Researcher: The target is a plasmid stabilization system protein from Alteromonadaceae, and the binder is a nanobody, numbered sequentially rather than by an antibody scheme.

Target: MPVYRLTNAADEDLEKIIRYGIRHFGESSAIEFYEGLLSVLNAITNSPDQYPFAFTAHEKFQKAVYESYAVFFVQKPEYIEITRVLRKENYNQLLD

Starting nanobody: EVQLVESGGGLVQAGGSLRLSCVASGITYDLNGMAWYRQPPGNERDWVATILVSVTLYADSVKGRFTVSRDNAKNTLYLQMNSLEPEDTATYYCWDFFSQIWGQGTLVTVSS

Here is the predicted structure of the unmutated complex.
Amino acid sequence: MPVYRLTNAADEDLEKIIRYGIRHFGESSAIEFYEGLLSVLNAITNSPDQYPFAFTAHEKFQKAVYESYAVFFVQKPEYIEITRVLRKENYNQLLD
Amino acid sequence: EVQLVESGGGLVQAGGSLRLSCVASGITYDLNGMAWYRQPPGNERDWVATILVSVTLYADSVKGRFTVSRDNAKNTLYLQMNSLEPEDTATYYCWDFFSQIWGQGTLVTVSS
Repeated sequence: MPVYRLTNAADEDLEKIIRYGIRHFGESSAIEFYEGLLSVLNAITNSPDQYPFAFTAHEKFQKAVYESYAVFFVQKPEYIEITRVLRKENYNQLLD
Repeated sequence: EVQLVESGGGLVQAGGSLRLSCVASGITYDLNGMAWYRQPPGNERDWVATILVSVTLYADSVKGRFTVSRDNAKNTLYLQMNSLEPEDTATYYCWDFFSQIWGQGTLVTVSS
């Protein structure tokens, strides 16, 4: 069964998303949103090749969209590495 | 295969404390979303607490009395239960959001 791991940056991205959701939309909404996000991670690990590629000057990675966020990942030999989880207004910072 | 095994249940007097453990085995991914649920005798399973990364959330009925925590080195989720009441009597289950697997449960009985 394919597995995933989070980079430190992706872990921090997720924590910020959770805390923002709790502050602005409430605990129930934040839990529901995160549950949906983990479902996307599950889908990525099961069928990673269906997701489009994205590039920087030196790196190739893939992107899966969930609501107003994108999950960025790289396929490693034994796992999927989740590198960032960013809102749409922050996508350009990654691609720069 | 991922398995969740709860332990630490038992009989305790009202006002007492108990710590439950949920050991996750066969894990090949980061544990980033887990929860505790409980099923009182003859009733449906109710949400108790959730941990998302480092953020913890609790049902109103247990806030201030229960604390969820995680030890990633041991792949273990904890539920510290203080000031226990007879209404806390239930079988307690852990749930992993990613794998969508339940543990077998551990029975907590709180006597008055």

Where do they meet?

Modeller: On a largely helical target surface, where I18, I22, I31, Y34, L38 and L41 lie among polar residues, and at the strand carrying Y4. All three nanobody CDR loops take part. Nothing here is measured; structures and outcomes alike are predictions. Each variant is made from the best design so far, the template, and compared with it.

Researcher: In CDR2, S54 hydrogen-bonds to target E15. Which way does predicted binding move with S54G?

Modeller: Nowhere; it stays flat, so serine remains. The glycine backbone bonds to target R19 instead, perhaps an even trade.

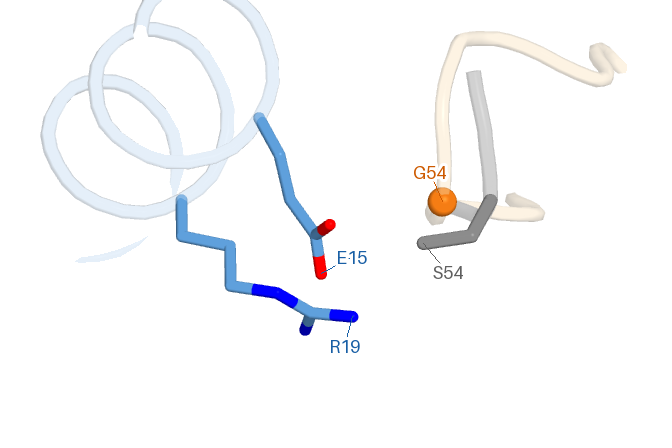
S54G near target E15 and R19, with the old side chain gray, the new residue orange and target residues blue. The close-ups each come from a single predicted structure, whose polar contacts are dashed; only those that persist from model to model count as bonds in the text.

Researcher: L52 in CDR2 rests against target I18, I31 and Y34. If L52S were built, would it be expected to outbind the template?

Modeller: No, it would probably fall far short. No reliable binding pose emerges, presumably because serine is too small and polar for that hydrophobic patch.

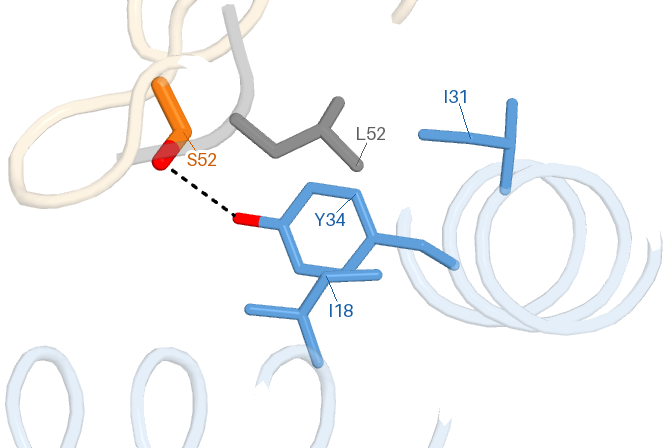
L52S beside target I18, I31 and Y34.

Researcher: L57, also in CDR2, contacts target I22, E27 and I31. Tighter or looser predicted binding after L57G?

Modeller: Far looser. The nanobody cannot be placed with confidence, which suggests that those isoleucines need a side chain covering them.

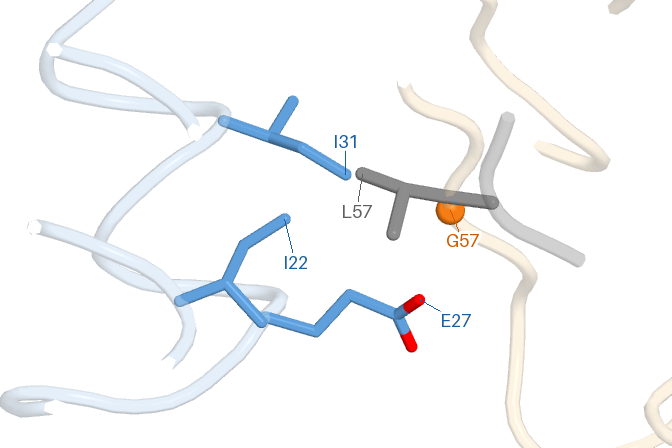
L57G beside target I22, E27 and I31.

Researcher: Y29 in CDR1 lies against target Y4. Where does modelled binding go with Y29E?

Modeller: Steeply downward, and the pose becomes uncertain. A charged carboxylate is probably a poor substitute for a ring against that tyrosine.

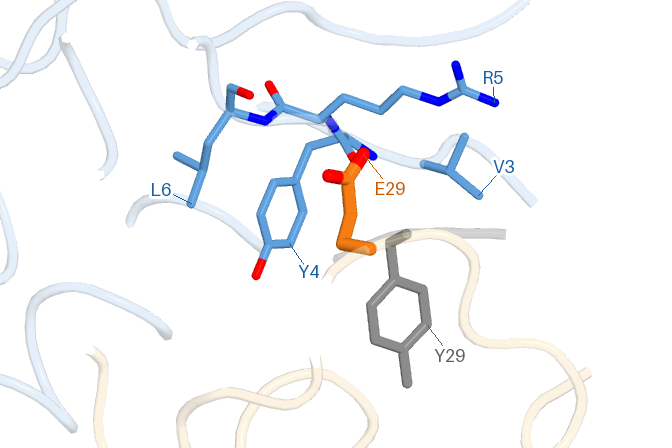
Y29E overlaid on the template's pose, with target V3, Y4, R5 and L6.

Researcher: G33 in CDR1 grazes target Y34 and L38. Would G33S be predicted to beat the template?

Modeller: Probably not; they'd be even, so glycine stays. Serine touches and hydrogen-bonds to target Y34, but binder N32 loses its backbone bond to that residue, possibly cancelling the gain.

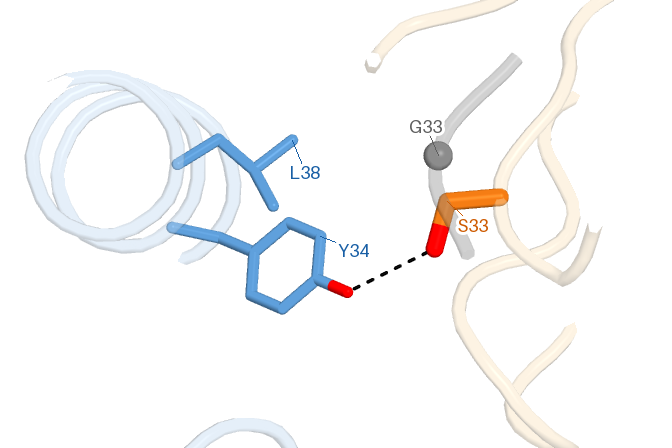
G33S beside target Y34 and L38.

Researcher: Back to binder L57, on target I22, E27 and I31. Tighter or looser after L57Q?

Modeller: Looser, by prediction. Glutamine still reaches target I22 and E27 but not I31. Together with the glycine result, this suggests the position needs both bulk and hydrophobicity.

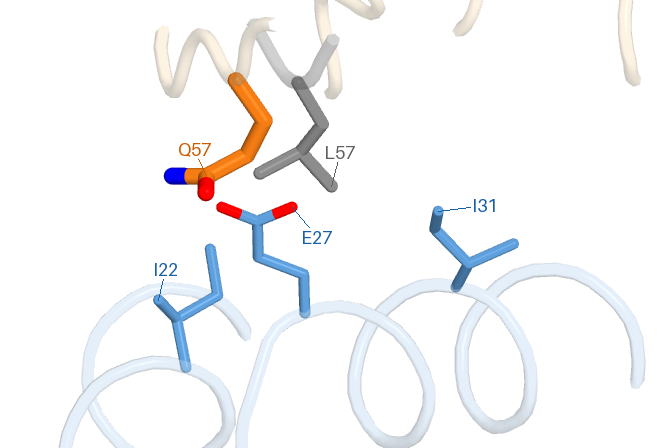
L57Q with target I22, E27 and I31.

Researcher: F98 in CDR3 sits against target Y4, L41 and N42. How does computed binding move with F98G?

Modeller: Sharply downward. There is no dependable pose without the ring, so it likely serves as an anchor.

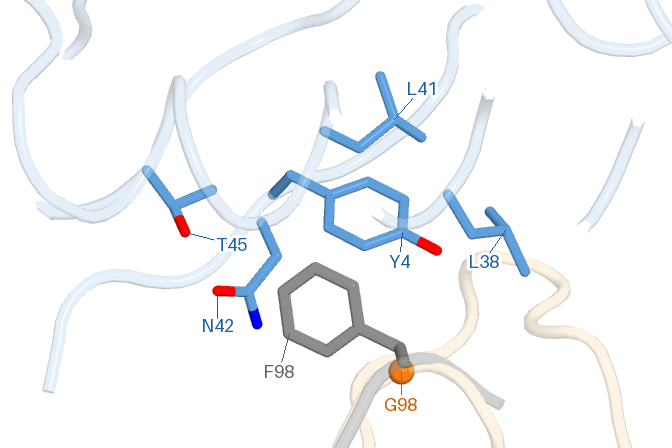
F98G overlaid on the template's pose, with target Y4, L38, L41, N42 and T45.

Researcher: Suppose F98V replaced that same ring. Would it bind better than the template?

Modeller: It is predicted to fall short. Valine only brushes target L38 and N42, so being hydrophobic seems insufficient without the ring's reach.

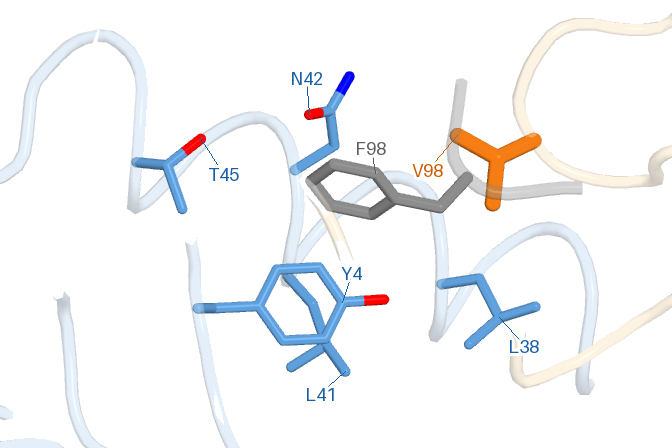
F98V with target Y4, L38, L41, N42 and T45.

Researcher: T28 in CDR1 touches target V3. Tighter or looser after T28A?

Modeller: Tighter in the prediction, and this becomes the template. Alanine keeps the contact with target V3, while binder N32 loses its bond to target Y34 and binder F97 its contact with target L38. The contacts don't explain the gain.

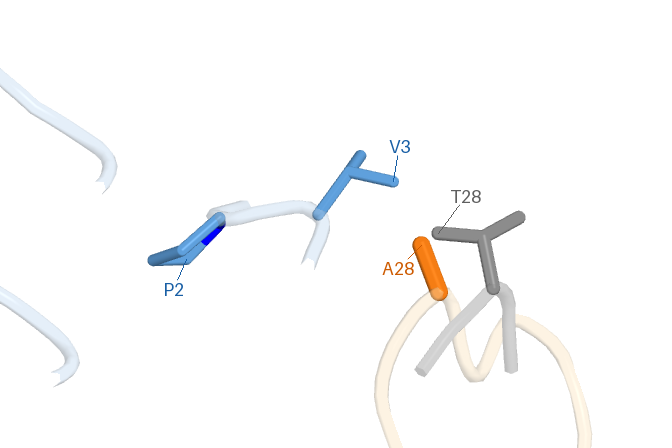
T28A beside target P2 and V3.

Researcher: V53 in CDR2 leans on target L14. Which direction does predicted binding take with V53P?

Modeller: Upward, so proline joins the template. It meets target I18 and Y34, and binder W47 and T50 gain contact with target I31, though some CDR1 hydrogen bonds go. Proline restricts the backbone and may hold the loop in a shape that suits this hydrophobic face.

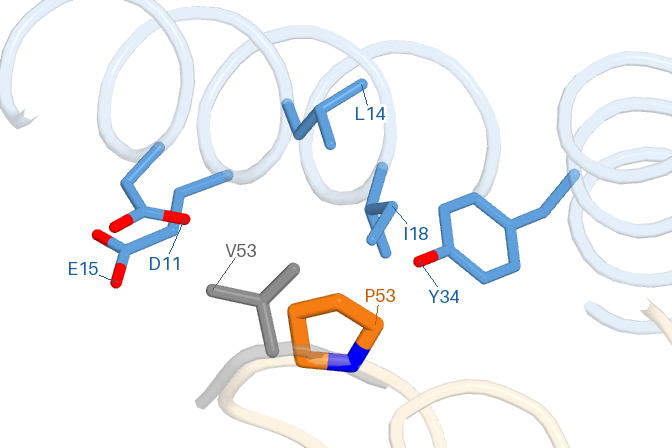
V53P among target D11, L14, E15, I18 and Y34.

Researcher: Y29L replaces the CDR1 ring that starts out against target Y4. If built, would it be expected to outbind the template?

Modeller: No, it would likely fall well short, with no trustworthy pose. Since both glutamate and leucine fare badly, the position may need an aromatic shape.

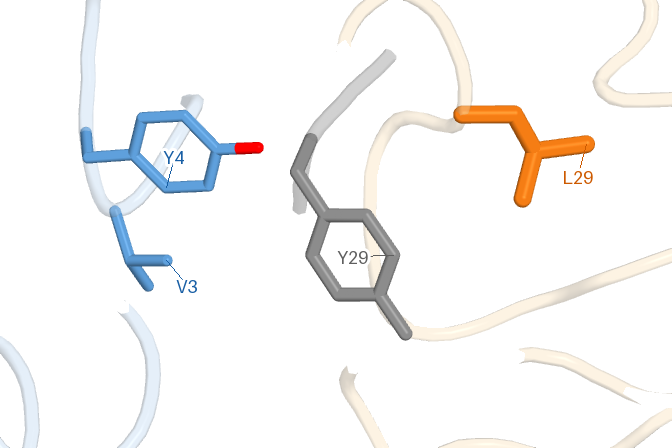
Y29L overlaid on the template's pose, with target V3 and Y4.

Researcher: Binder S54 now rests on target E15. Tighter or looser modelled binding after S54W?

Modeller: Looser. Tryptophan touches target D11, L14, E15, I18 and Y34, with hydrogen bonds to D11 and, through its backbone, R19. But the pose shifts, taking binder L57 off target I31 and binder F98 off target L41. Its bulk probably unseats more valuable contacts than it adds.

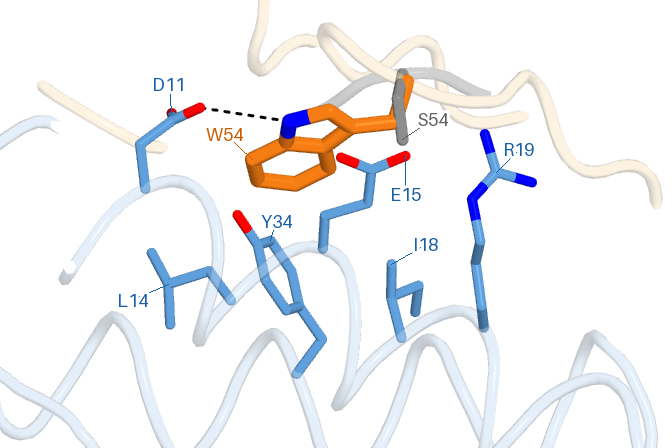
S54W among target D11, L14, E15, I18, R19 and Y34.

Researcher: With that serine still against target E15, which way does S54G move predicted binding on this template?

Modeller: Upward, and glycine is carried forward. It hardly touches target E15, which binder P53 now contacts. Removing the side chain may let the proline settle in, which would explain why the same change is neutral beside valine.

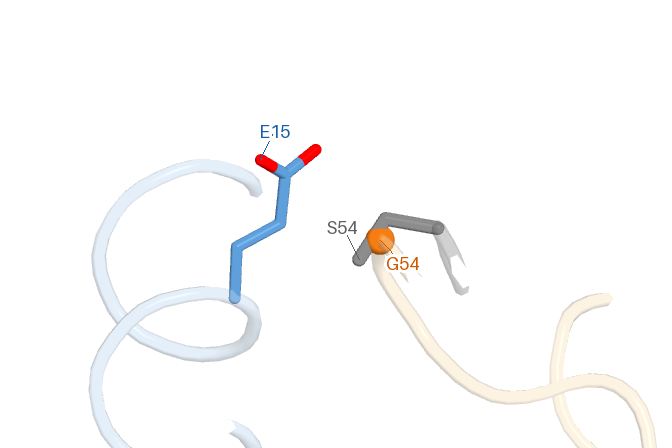
S54G beside target E15.

Researcher: Y58 in CDR2 skims target E27. Would a Y58F variant be expected to bind better?

Modeller: Probably not; they'd be level, and tyrosine stays. Phenylalanine makes the same marginal contact, so the hydroxyl appears to matter little.

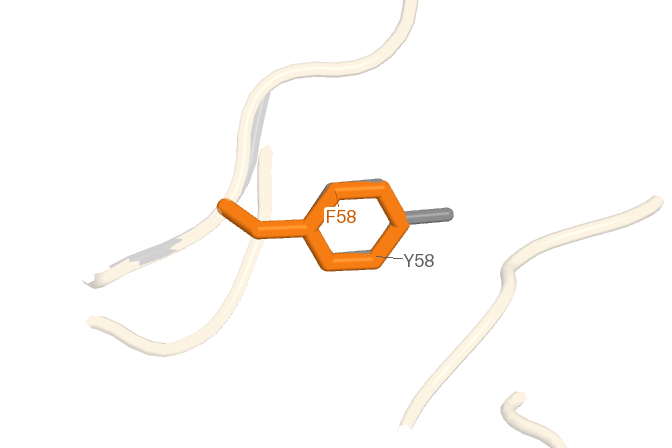
Y58F, with no target residue close enough to draw.

Researcher: T50 in CDR2 contacts target I31. Tighter or looser after T50I?

Modeller: Looser, as computed. Isoleucine keeps that contact, but binder W95 loses a hydrogen bond to target E35. The larger side chain may disturb its neighbours.

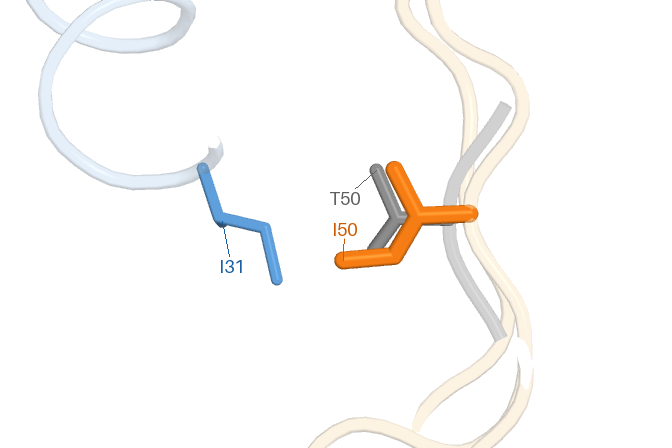
T50I beside target I31.

Researcher: Binder G33 lies just within reach of target Y34 and L38. Where does predicted binding go with G33A?

Modeller: Downward. Alanine presses on target Y34 and CDR1 gains hydrogen bonds, but binder W47 leaves target I31 and binder W95 loses its bond to target E35. Serine is tolerated on the earlier template, so size alone may not be the cause.

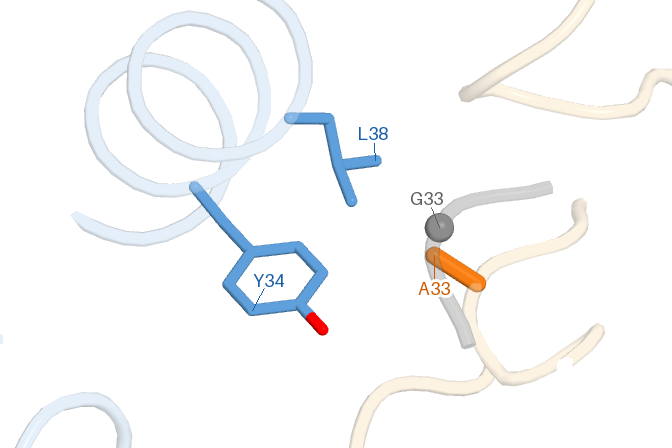
G33A with target Y34 and L38.

Researcher: N32 in CDR1 lightly touches target D11, Y34 and L38. Assuming N32D were built, would it beat the template?

Modeller: They are predicted to bind about equally, so asparagine stays. Aspartate lies against target Y34, apparently with little net benefit or cost.

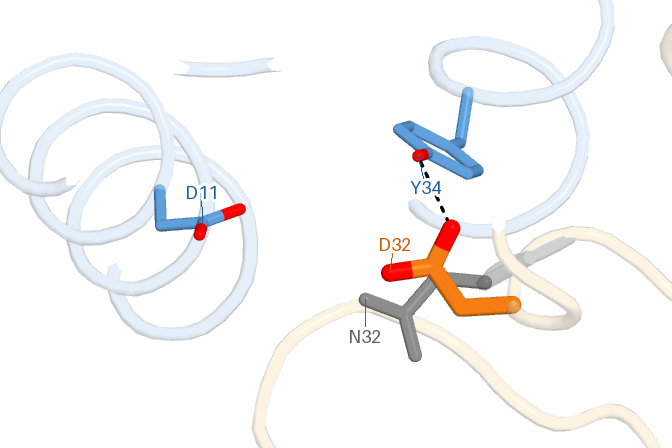
N32D beside target D11 and Y34.

Researcher: F97 in CDR3 nestles among target I31, Y34, E35 and L38. Tighter or looser predicted binding after F97Y?

Modeller: Looser. Tyrosine keeps only target I31 and E35, and the contacts of binder W47 and W95 are lost. The hydroxyl probably fits poorly in this largely nonpolar spot.

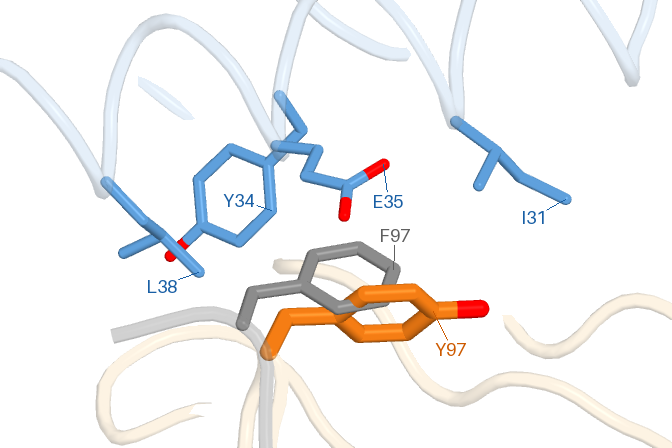
F97Y among target I31, Y34, E35 and L38.

Researcher: L31 in CDR1 has no consistent target contact. Which way does modelled binding move with L31S?

Modeller: Downward. Serine grazes target Y4 and hydrogen bonds appear elsewhere, so the contacts don't account for the drop. Leucine may support the loop's shape.

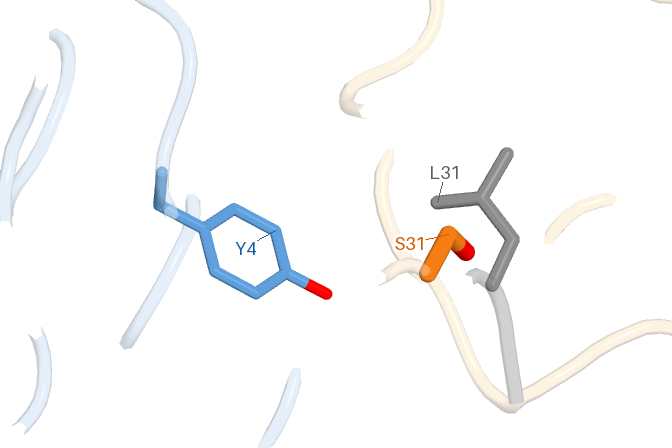
L31S beside target Y4.

Researcher: Which design comes out best overall?

Modeller: T28A+V53P+S54G. It is predicted to bind far better than the start, with a confidently modelled interface, although binder D30 sits near the like charge of target D11.

Its sequence: EVQLVESGGGLVQAGGSLRLSCVASGIAYDLNGMAWYRQPPGNERDWVATILPGVTLYADSVKGRFTVSRDNAKNTLYLQMNSLEPEDTATYYCWDFFSQIWGQGTLVTVSS

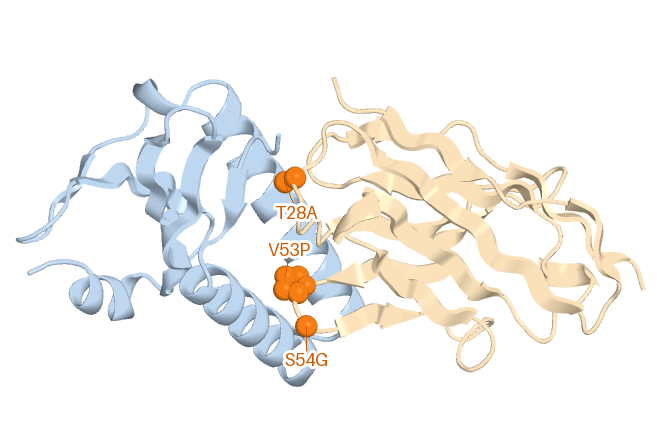
The whole final complex, with the target pale blue, the binder pale orange and side chains that differ from the start as orange spheres.

Researcher: So what does this target want from a binder?

Modeller: The predictions favor well-fitted hydrophobic cover. In CDR2, that means leucine at 52 against target I18 and Y34, and leucine at 57 against target I22 and I31. In CDR3, it means phenylalanine at 97 among target I31, Y34 and L38, and at 98 against target Y4, L41 and N42. Around these, framework W47 and CDR2 T50 touch target I31, and binder W95 hydrogen-bonds to target E35.

They also favor proline at binder position 53 paired with glycine at 54, alanine at 28, and keeping Y29 and L31 in CDR1. They argue against shrinking the anchors or making them polar, and against extra bulk at binder positions 50 and 54 or alanine at 33. New contacts seem to be worth little when they displace the existing ones.